A designed minibinder against a ribonuclease P protein

An arginine projects from a helix of the ribonuclease P protein component from Geothrix, beside the exposed edge of a β-sheet. Like any arginine, it offers a partner both a charged, hydrogen-bonding tip and a long hydrocarbon stem. More arginines lie around it, while leucines and tryptophans give the site its nonpolar patches. The structures and outcomes described here all come from modelling, and none has been tested in the laboratory.

Target sequence: MDIRAWRRSEGAGPLLLVTSPRKTGGAVQRNRFRRQVRMAFLAGLQPILGGPWVVWVRPGRMAPPLGSIRFQDIESQLQQALRRLPALDTP

Starting binder sequence, 89 residues: MEELVLDIEIELVSEDVLVISVDSSSPSVMAALERAAEEILEARRKGNPPSPEAVRAIILRFLRELRKSGKGYRLESSEEGRRFVVRLQ

Predicted complex (target, then binder):
């Protein structure tokens, strides 16, 4: 799973973008991935709440197929990434 | 010219949190969705939260800029209004 994040200079609060290109799996697997990422993001968003962060999540090129990705892996990776973002904002 | 087909789902979670999902990773699609999200979130911060229909219209306005053929688009939406399929010609 690939996670990218950046802070906008202006703008409103957190934005999650989830992309799941059709080549990464069937519709059922892609829909499950998008829902799991959304759930993990909402559970871990507190550190970035109120900030103008953009977080982009997609299936990784070298990651397991979508059918084998577990929610616990998505949640762990995403929460870890989100917790680090405020520290990157420090000079 | 190939038709661009996007399956899009949108969720406004709280006053300031927006989730957008799409079945494409095209950089131009991502840029359009980011611009649309900024407009949606700014409207909410100003006390004018857009309706689900208005959110869809904002997203479609930016996506149409990717296709300036003059033919517009077709919606193959779900009945829920938060998820829709758009065909850009």
């Amino acid at each position: 799973m690939d996670i990218r994040a950046w802070r906008r200079s202006e703008g409103a609060g957190p934005l999650l973008l989830v992309t799941s290109p059709r080549k990464t799996g069937g519709a059922v697997q892609r829909n499950r991935f998008r829902r799991q990422v959304r759930m993990a993001f909402l559970a871990g968003l507190q550190p970035i709440l109120g900030g103008p962060w953009v977080v982009w999540v997609r299936p990784g090129r070298m990651a397991p197929p979508l059918g084998s990705i577990r929610f616990q892996d998505i949640e762990s990776q995403l929460q870890q990434a989100l917790r680090r973002l405020p520290a990157l904002d420090t000079p | 010219m190939e038709e661009l087909v996007l399956d899009i789902e949108i969720e406004l979670v709280s006053e300031d949190v927006l989730v957008i999902s799409v079945d494409s990773s095209s950089p131009s699609v991502m840029a359009a969705l980011e611009r649309a999200a900024e407009e949606i979130l700014e409207a909410r911060r100003k006390g004018n939260p857009p309706s689900p229909e208005a959110v869809r219209a904002i997203i479609l306005r930016f996506l149409r800029e990717l296709r300036k053929s003059g033919k517009g688009y077709r919606l193959e939406s779900s009945e829920e209004g938060r998820r829709f399929v758009v065909r850009l010609q």

The arginine is target R38. In the starting design, the binder's second strand pairs with the sheet edge, with backbone hydrogen bonds running from binder L18, I20 and V22 to the target stretch between P14 and S20. The binder's first strand passes R38, and its first helix lies over target W6, L15, L17 and W56. Each mutant is made from the best design so far, called the working design, and is compared with it. All substitutions are in the binder.

The mutant E2->S + E11->Q is predicted to bind better than the starting design. Position 2 lies in a loop and makes no lasting contact with the target as either residue. On the first strand, E11 rests against target R38 and forms a salt bridge with it, and Q11 keeps the packing while replacing the salt bridge with a hydrogen bond. A neutral amide can evidently serve beside this arginine, although the gain cannot be assigned to either substitution alone. Both enter the working design.

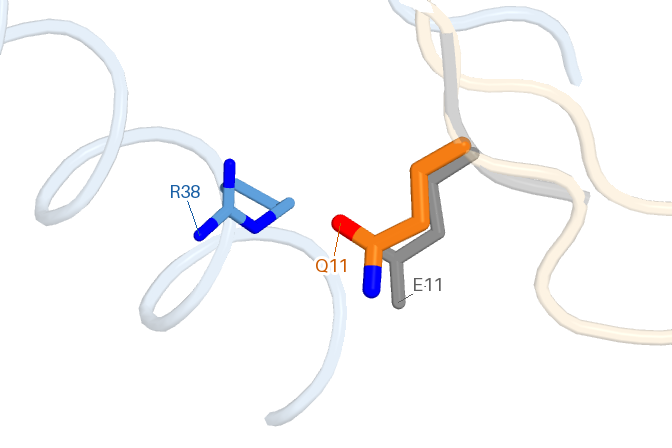
Binder E11->Q beside target R38, with the old side chain in gray, the new one in orange and target residues in blue. Here and below, any dashes link polar atoms that lie close in one sampled model; some don't hold up in repeat predictions, and the text doesn't count them.

With V13->A + D23->N, predicted affinity falls. On the first strand, A13 still touches target L42, as the valine does, but has less nonpolar surface to offer. In the loop after the second strand, D23 lies against target R22 and forms a salt bridge, whereas the uncharged N23 only grazes target S20, P21, R22 and R30. Binder E34 gains a contact with target V54. The lost charge pair is a plausible cause, but the smaller residue at 13 may share the blame, and neither change is kept.

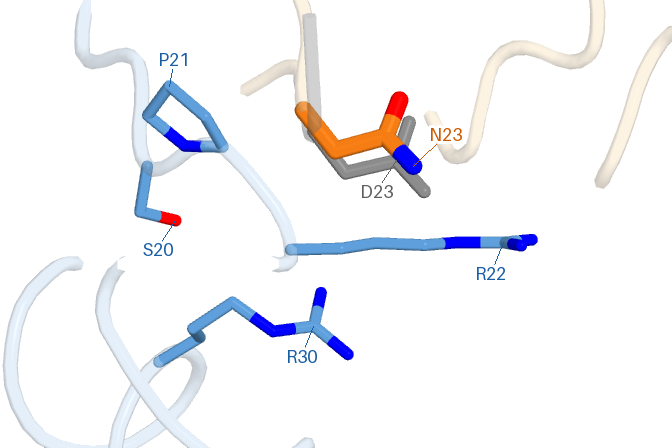
Binder D23->N with target S20, P21, R22 and R30.

E34->W + L41->V is far less likely to bind, by the model. Both positions belong to the first helix, where binder E34 packs against target W6 and hydrogen-bonds to it, and binder L41 touches target A12. The mutant cannot be placed reliably on the target, so its contacts are unknown. Tryptophan is much bulkier than glutamate and cannot accept a hydrogen bond as a carboxylate does, while valine is shorter than leucine and less suited to a helix. Either could unsettle this face.

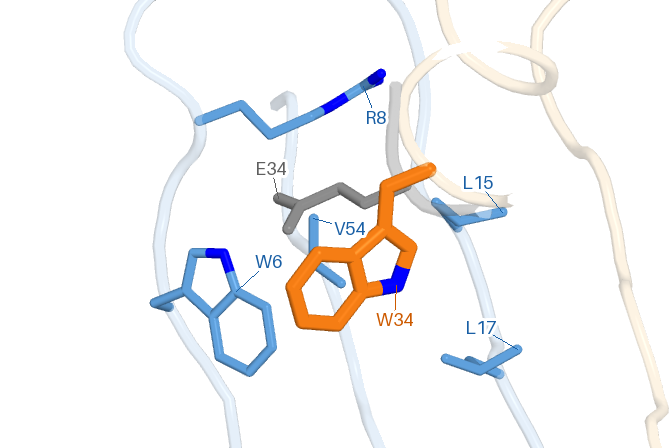
Binder E34->W with target W6, R8, L15, L17 and V54.

V22->A brings a large fall in predicted affinity. Binder V22, on the second strand, hydrogen-bonds through its backbone to target V18 and S20, and alanine keeps these bonds. Elsewhere, binder S25 gains a hydrogen bond to target T19 and binder R83 loses one to target N31. Such small shifts hardly explain the result. One inference is that valine, which is β-branched and favors an extended backbone, holds the strand in shape better than alanine can.

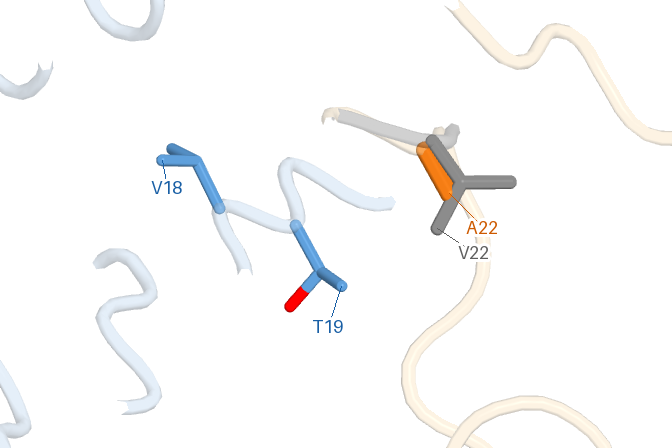
Binder V22->A with target V18 and T19.

The mutant V5->D is predicted to bind much worse. Binder V5, on the first strand, only brushes target R22, and the aspartate does no more, forming no salt bridge despite the nearby positive charge. The contacts leave the loss unexplained. Aspartate is a poor strand former and is costly to shield from water, so the harm may lie within the binder itself.

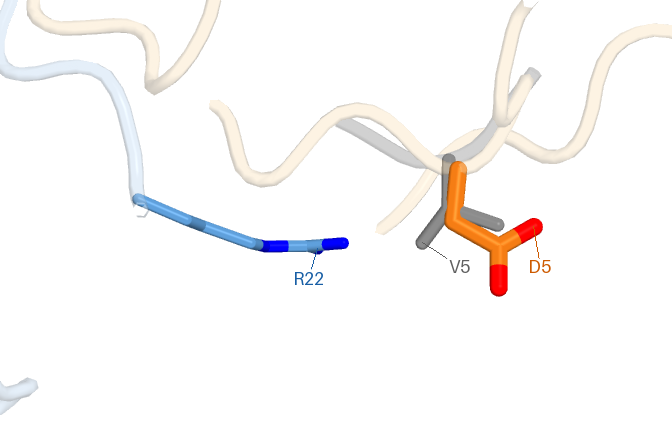
Binder V5->D beside target R22.

Predicted affinity drops steeply with E9->Q. In the working design, binder E9 reaches from the first strand to form a salt bridge with target R38, and with glutamine the model finds no convincing arrangement of the complex. The two side chains are almost the same size, which points to the charge as the important property. With position 11 already neutral, this substitution may remove the negative charge on which R38 chiefly relies.

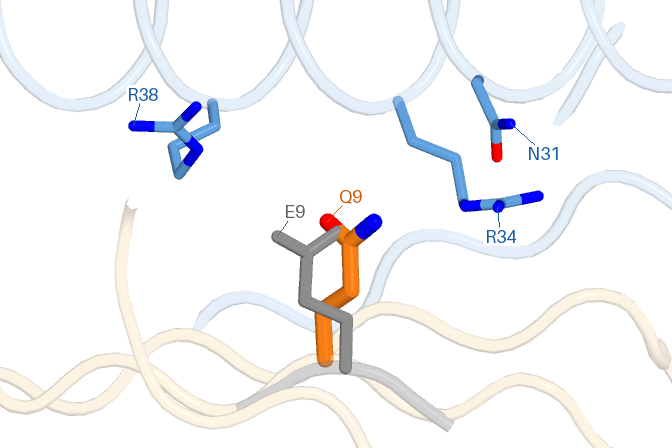
Binder E9->Q with target N31, R34 and R38.

By the model, L18->W is much less likely to bind. Binder L18, on the second strand, makes backbone hydrogen bonds to target P14 and L16 while its side chain lies against target L15. No dependable complex emerges for the mutant. Tryptophan is nonpolar too, but its broad, rigid rings may not fit where the two backbones must come close enough to pair.

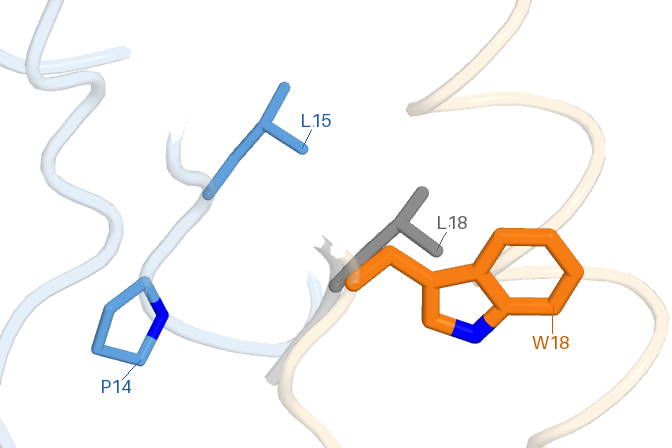
Binder L18->W with target P14 and L15.

Combining V5->D + V22->G gives a design predicted to bind far worse. The light touch of binder V5 on target R22 and the backbone bonds of binder V22 to target V18 and S20 cannot be followed into the mutant, whose placement is uncertain. Glycine could make the same backbone bonds, but it leaves a strand very flexible. Since V5->D is damaging by itself, this result gives no separate measure of the glycine.

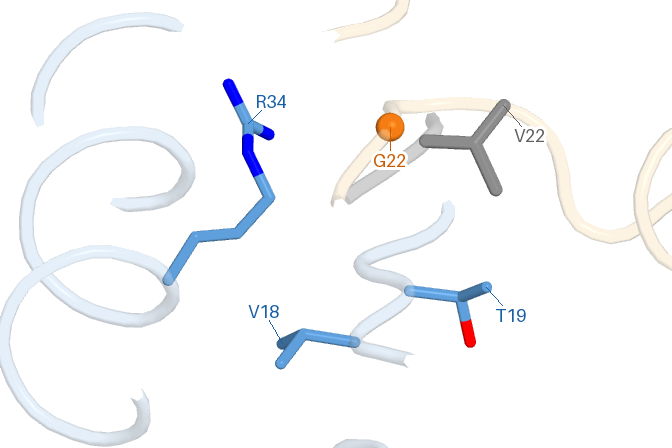
Binder V22->G with target V18, T19 and R34.

L18->K also lowers predicted affinity sharply, and the model again fails to settle on a complex. Lysine would put a positive charge where the binder's leucine meets target L15, on a target already rich in arginine. Taken with the tryptophan result, this suggests that position 18 needs a side chain that is both nonpolar and moderate in size.

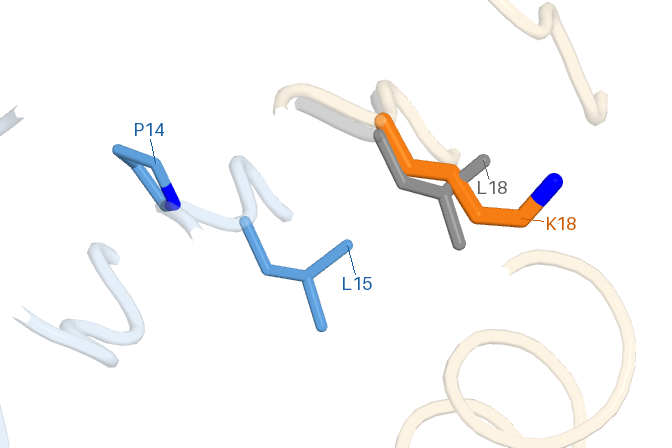
Binder L18->K with target P14 and L15.

A37->L makes binding far less likely, by the model. Binder A37 sits on the first helix with its methyl group against target L15, the residue also contacted by binder L18 and I20. The leucine mutant yields no trustworthy structure of the complex. A larger nonpolar residue helps where there is a cavity to fill, and here the likelier reading is that the space is already full and leucine pushes the helix away.

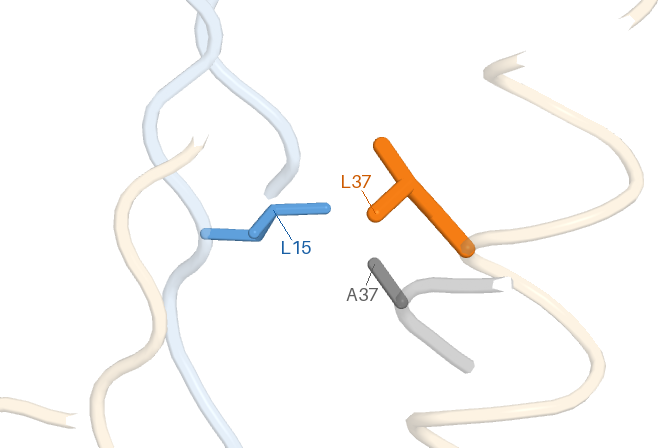
Binder A37->L beside target L15.

The pair E9->I + S25->A is predicted to bind much worse, and its position on the target is unresolved. Isoleucine cannot make the salt bridge of binder E9 to target R38. Alanine removes the hydroxyl of binder S25, a loop residue in only slight contact with target T19, P21 and W56. The result agrees with a need for negative charge at position 9, though the share due to S25->A is unknown.

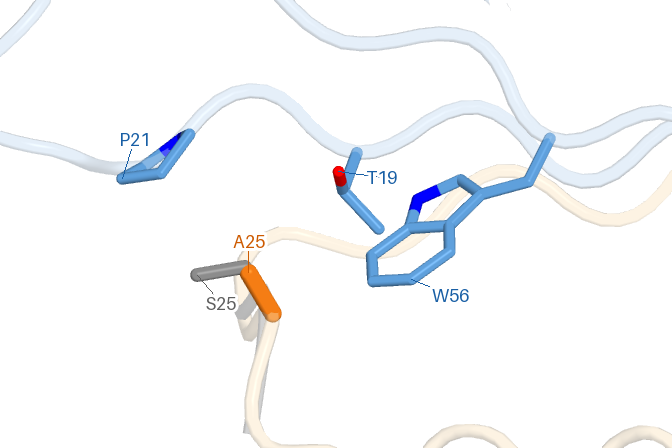
Binder S25->A with target T19, P21 and W56.

With E38->A, predicted affinity rises. Binder E38, on the first helix, makes only glancing contact with target R8 and E10, and the alanine remains just within reach of R8. Farther off, binder S25 gains a hydrogen bond to target T19. These contacts do not clearly account for the gain. Alanine favors a helix, and it removes a negative charge near target E10 without sacrificing a steady salt bridge, either of which might help. A38 joins the working design.

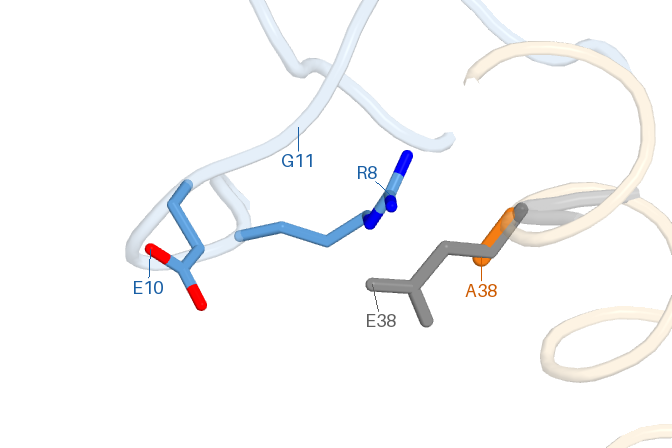
Binder E38->A with target R8, E10 and G11.

S25->D is more likely to bind, by the model. The hydrogen bond from binder S25 to target T19 gives way to an aspartate that packs against target T19 and P21 and forms a salt bridge with target R58. The improvement probably comes from this charge pair, which ties the binder's loop to an arginine the serine does not engage. D25 is carried forward, alongside S2, Q11 and A38.

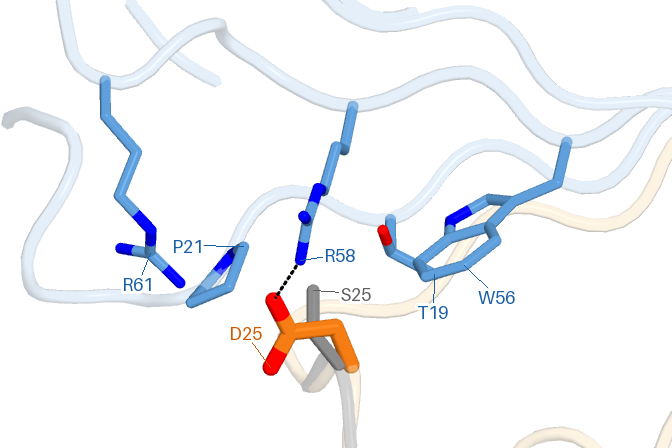
Binder S25->D with target T19, P21, W56, R58 and R61.

In this new background, V22->A is again predicted to bind far worse. The backbone bonds to target V18 and S20 persist, and binder D25 adds a hydrogen bond to target T19 and packing against W56. However, binder D7 loses its backbone hydrogen bond to target R34. That change on the neighboring strand fits the idea that V22 supports the shape of the binder's sheet.

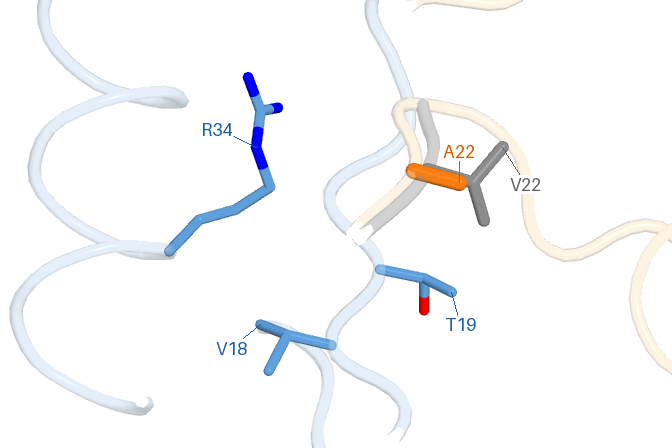
Binder V22->A with target V18, T19 and R34.

A large loss of predicted affinity follows V5->D + V22->A. In the working design, binder V5 now has a backbone hydrogen bond to target R22, which aspartate retains, and A22 retains the strand pairing. Binder D25 again gains contacts with target T19 and W56, and binder D7 again parts from target R34. The mutant also loses the salt bridge from binder E9 to target R38 and the packing of binder M30 on target T19. The damage thus appears away from the substituted positions, as though the binder sits differently.

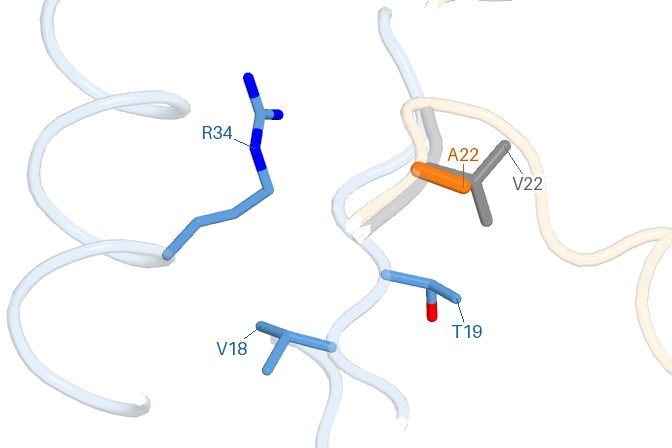
Binder V22->A, made together with V5->D, shown with target V18, T19 and R34.

Q11->E + V22->A is much less likely to bind, by the model. Binder Q11 packs against target R38, and the restored glutamate forms a salt bridge there, but binder E9 loses its own bridge to that arginine. A22 keeps its backbone bonds, while the gains at binder D25 and the losses at D7 and M30 match those of the preceding mutant. Because V22->A alone is so costly, and E9 can lose its bridge without a change at 11, the result does not decide between glutamine and glutamate.

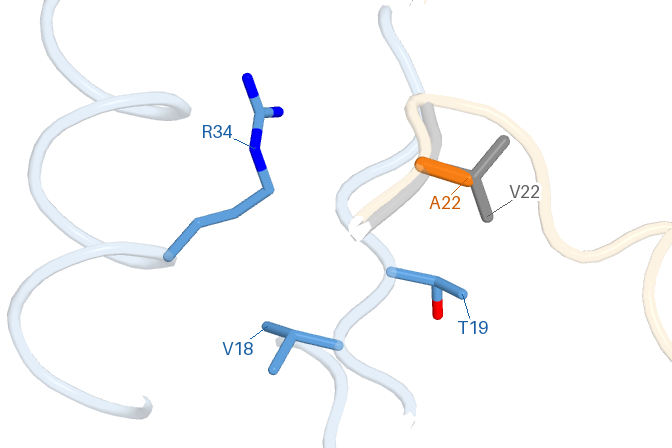
Binder V22->A, made together with Q11->E, shown with target V18, T19 and R34.

On its own in the current working design, V5->D is predicted to bind worse, though the penalty is milder than before. Valine and aspartate make the same backbone hydrogen bond to target R22, and still no salt bridge forms. The contacts again offer no explanation, which leaves valine's better fit to the binder's strand as a reasonable guess.

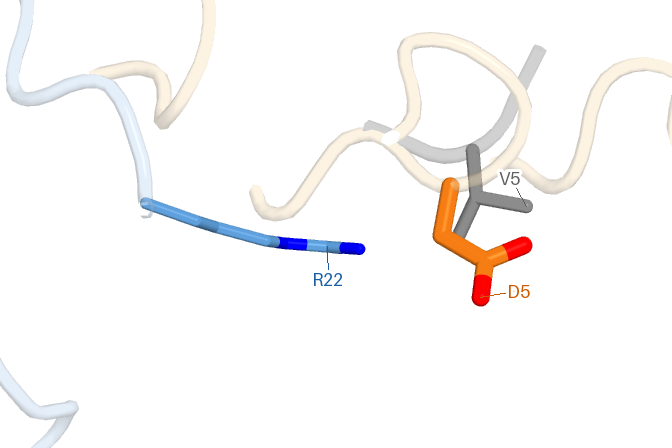
Binder V5->D beside target R22.

S21->A leaves predicted affinity about the same. Binder S21, on the second strand, rests against target R34, and alanine does likewise. The hydroxyl seems to add little, so either small side chain can serve. The working design keeps serine.

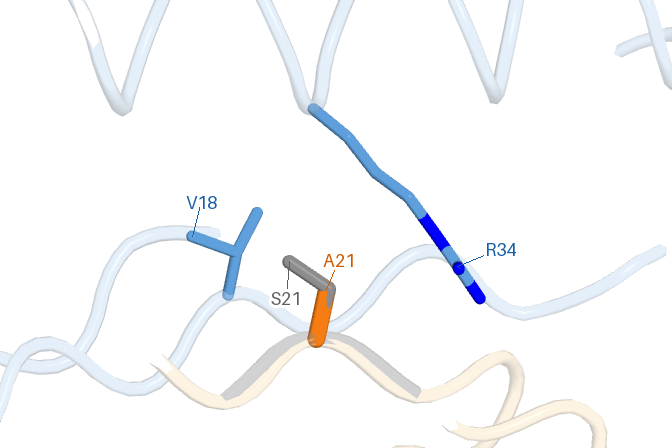
Binder S21->A with target V18 and R34.

Predicted affinity falls with L18->I + V22->A. Binder I18 preserves the leucine's backbone bonds to target P14 and L16 and its packing on L15, and A22 still pairs with target V18 and S20. Binder D25 gains packing on target W56, and binder E34 on target L15. Lost are the bond from binder D7 to target R34 and the packing of binder D23 on target R22 and of binder M30 on target T19. The fall is smaller than with V22->A alone, which suggests that isoleucine, nonpolar and the same size as leucine, is tolerated at 18, although it is not tested by itself.

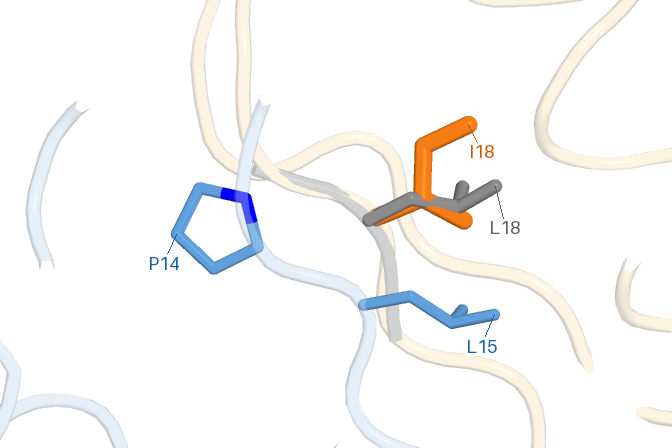
Binder L18->I with target P14 and L15.

The best design overall carries E2->S + E11->Q + S25->D + E38->A. It is predicted to bind far better than the starting design, and the model is confident of its interface.

Final binder sequence: MSELVLDIEIQLVSEDVLVISVDSDSPSVMAALERAAAEILEARRKGNPPSPEAVRAIILRFLRELRKSGKGYRLESSEEGRRFVVRLQ

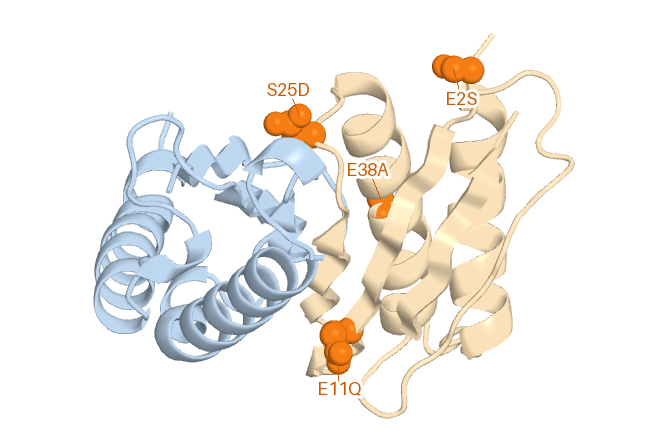
The whole final complex, with the target in pale blue, the binder in pale orange and the side chains that differ from the start as orange spheres.

Against this target, the predictions favor a binder that extends the sheet through the backbones of positions 18, 20 and 22. They favor a medium-sized nonpolar residue at 18, against target L15, and valine at 22 and 5, even though replacements there can keep the same backbone bonds. Binder V13, V17, V19 and I20 supply further nonpolar packing along target P14 to L17, L42 and L45. On the helix, the preferred design has M30 over target L17, T19 and W56, E34 at target W6, L41 at target A12, and alanine at both 37 and 38. Either serine or alanine serves at 21.

Around this core, the predictions favor carboxylates that actually reach an arginine: binder E9 at target R34 and R38, binder D25 at target R58 and, less certainly, binder D23 at target R22. Binder position 11 can meet R38 with a neutral glutamine. The changes they disfavor are removing the charge at 9, placing tryptophan or lysine at 18, enlarging 37 to leucine, shrinking the valine at 22, and putting an acid at 5 merely because an arginine is near.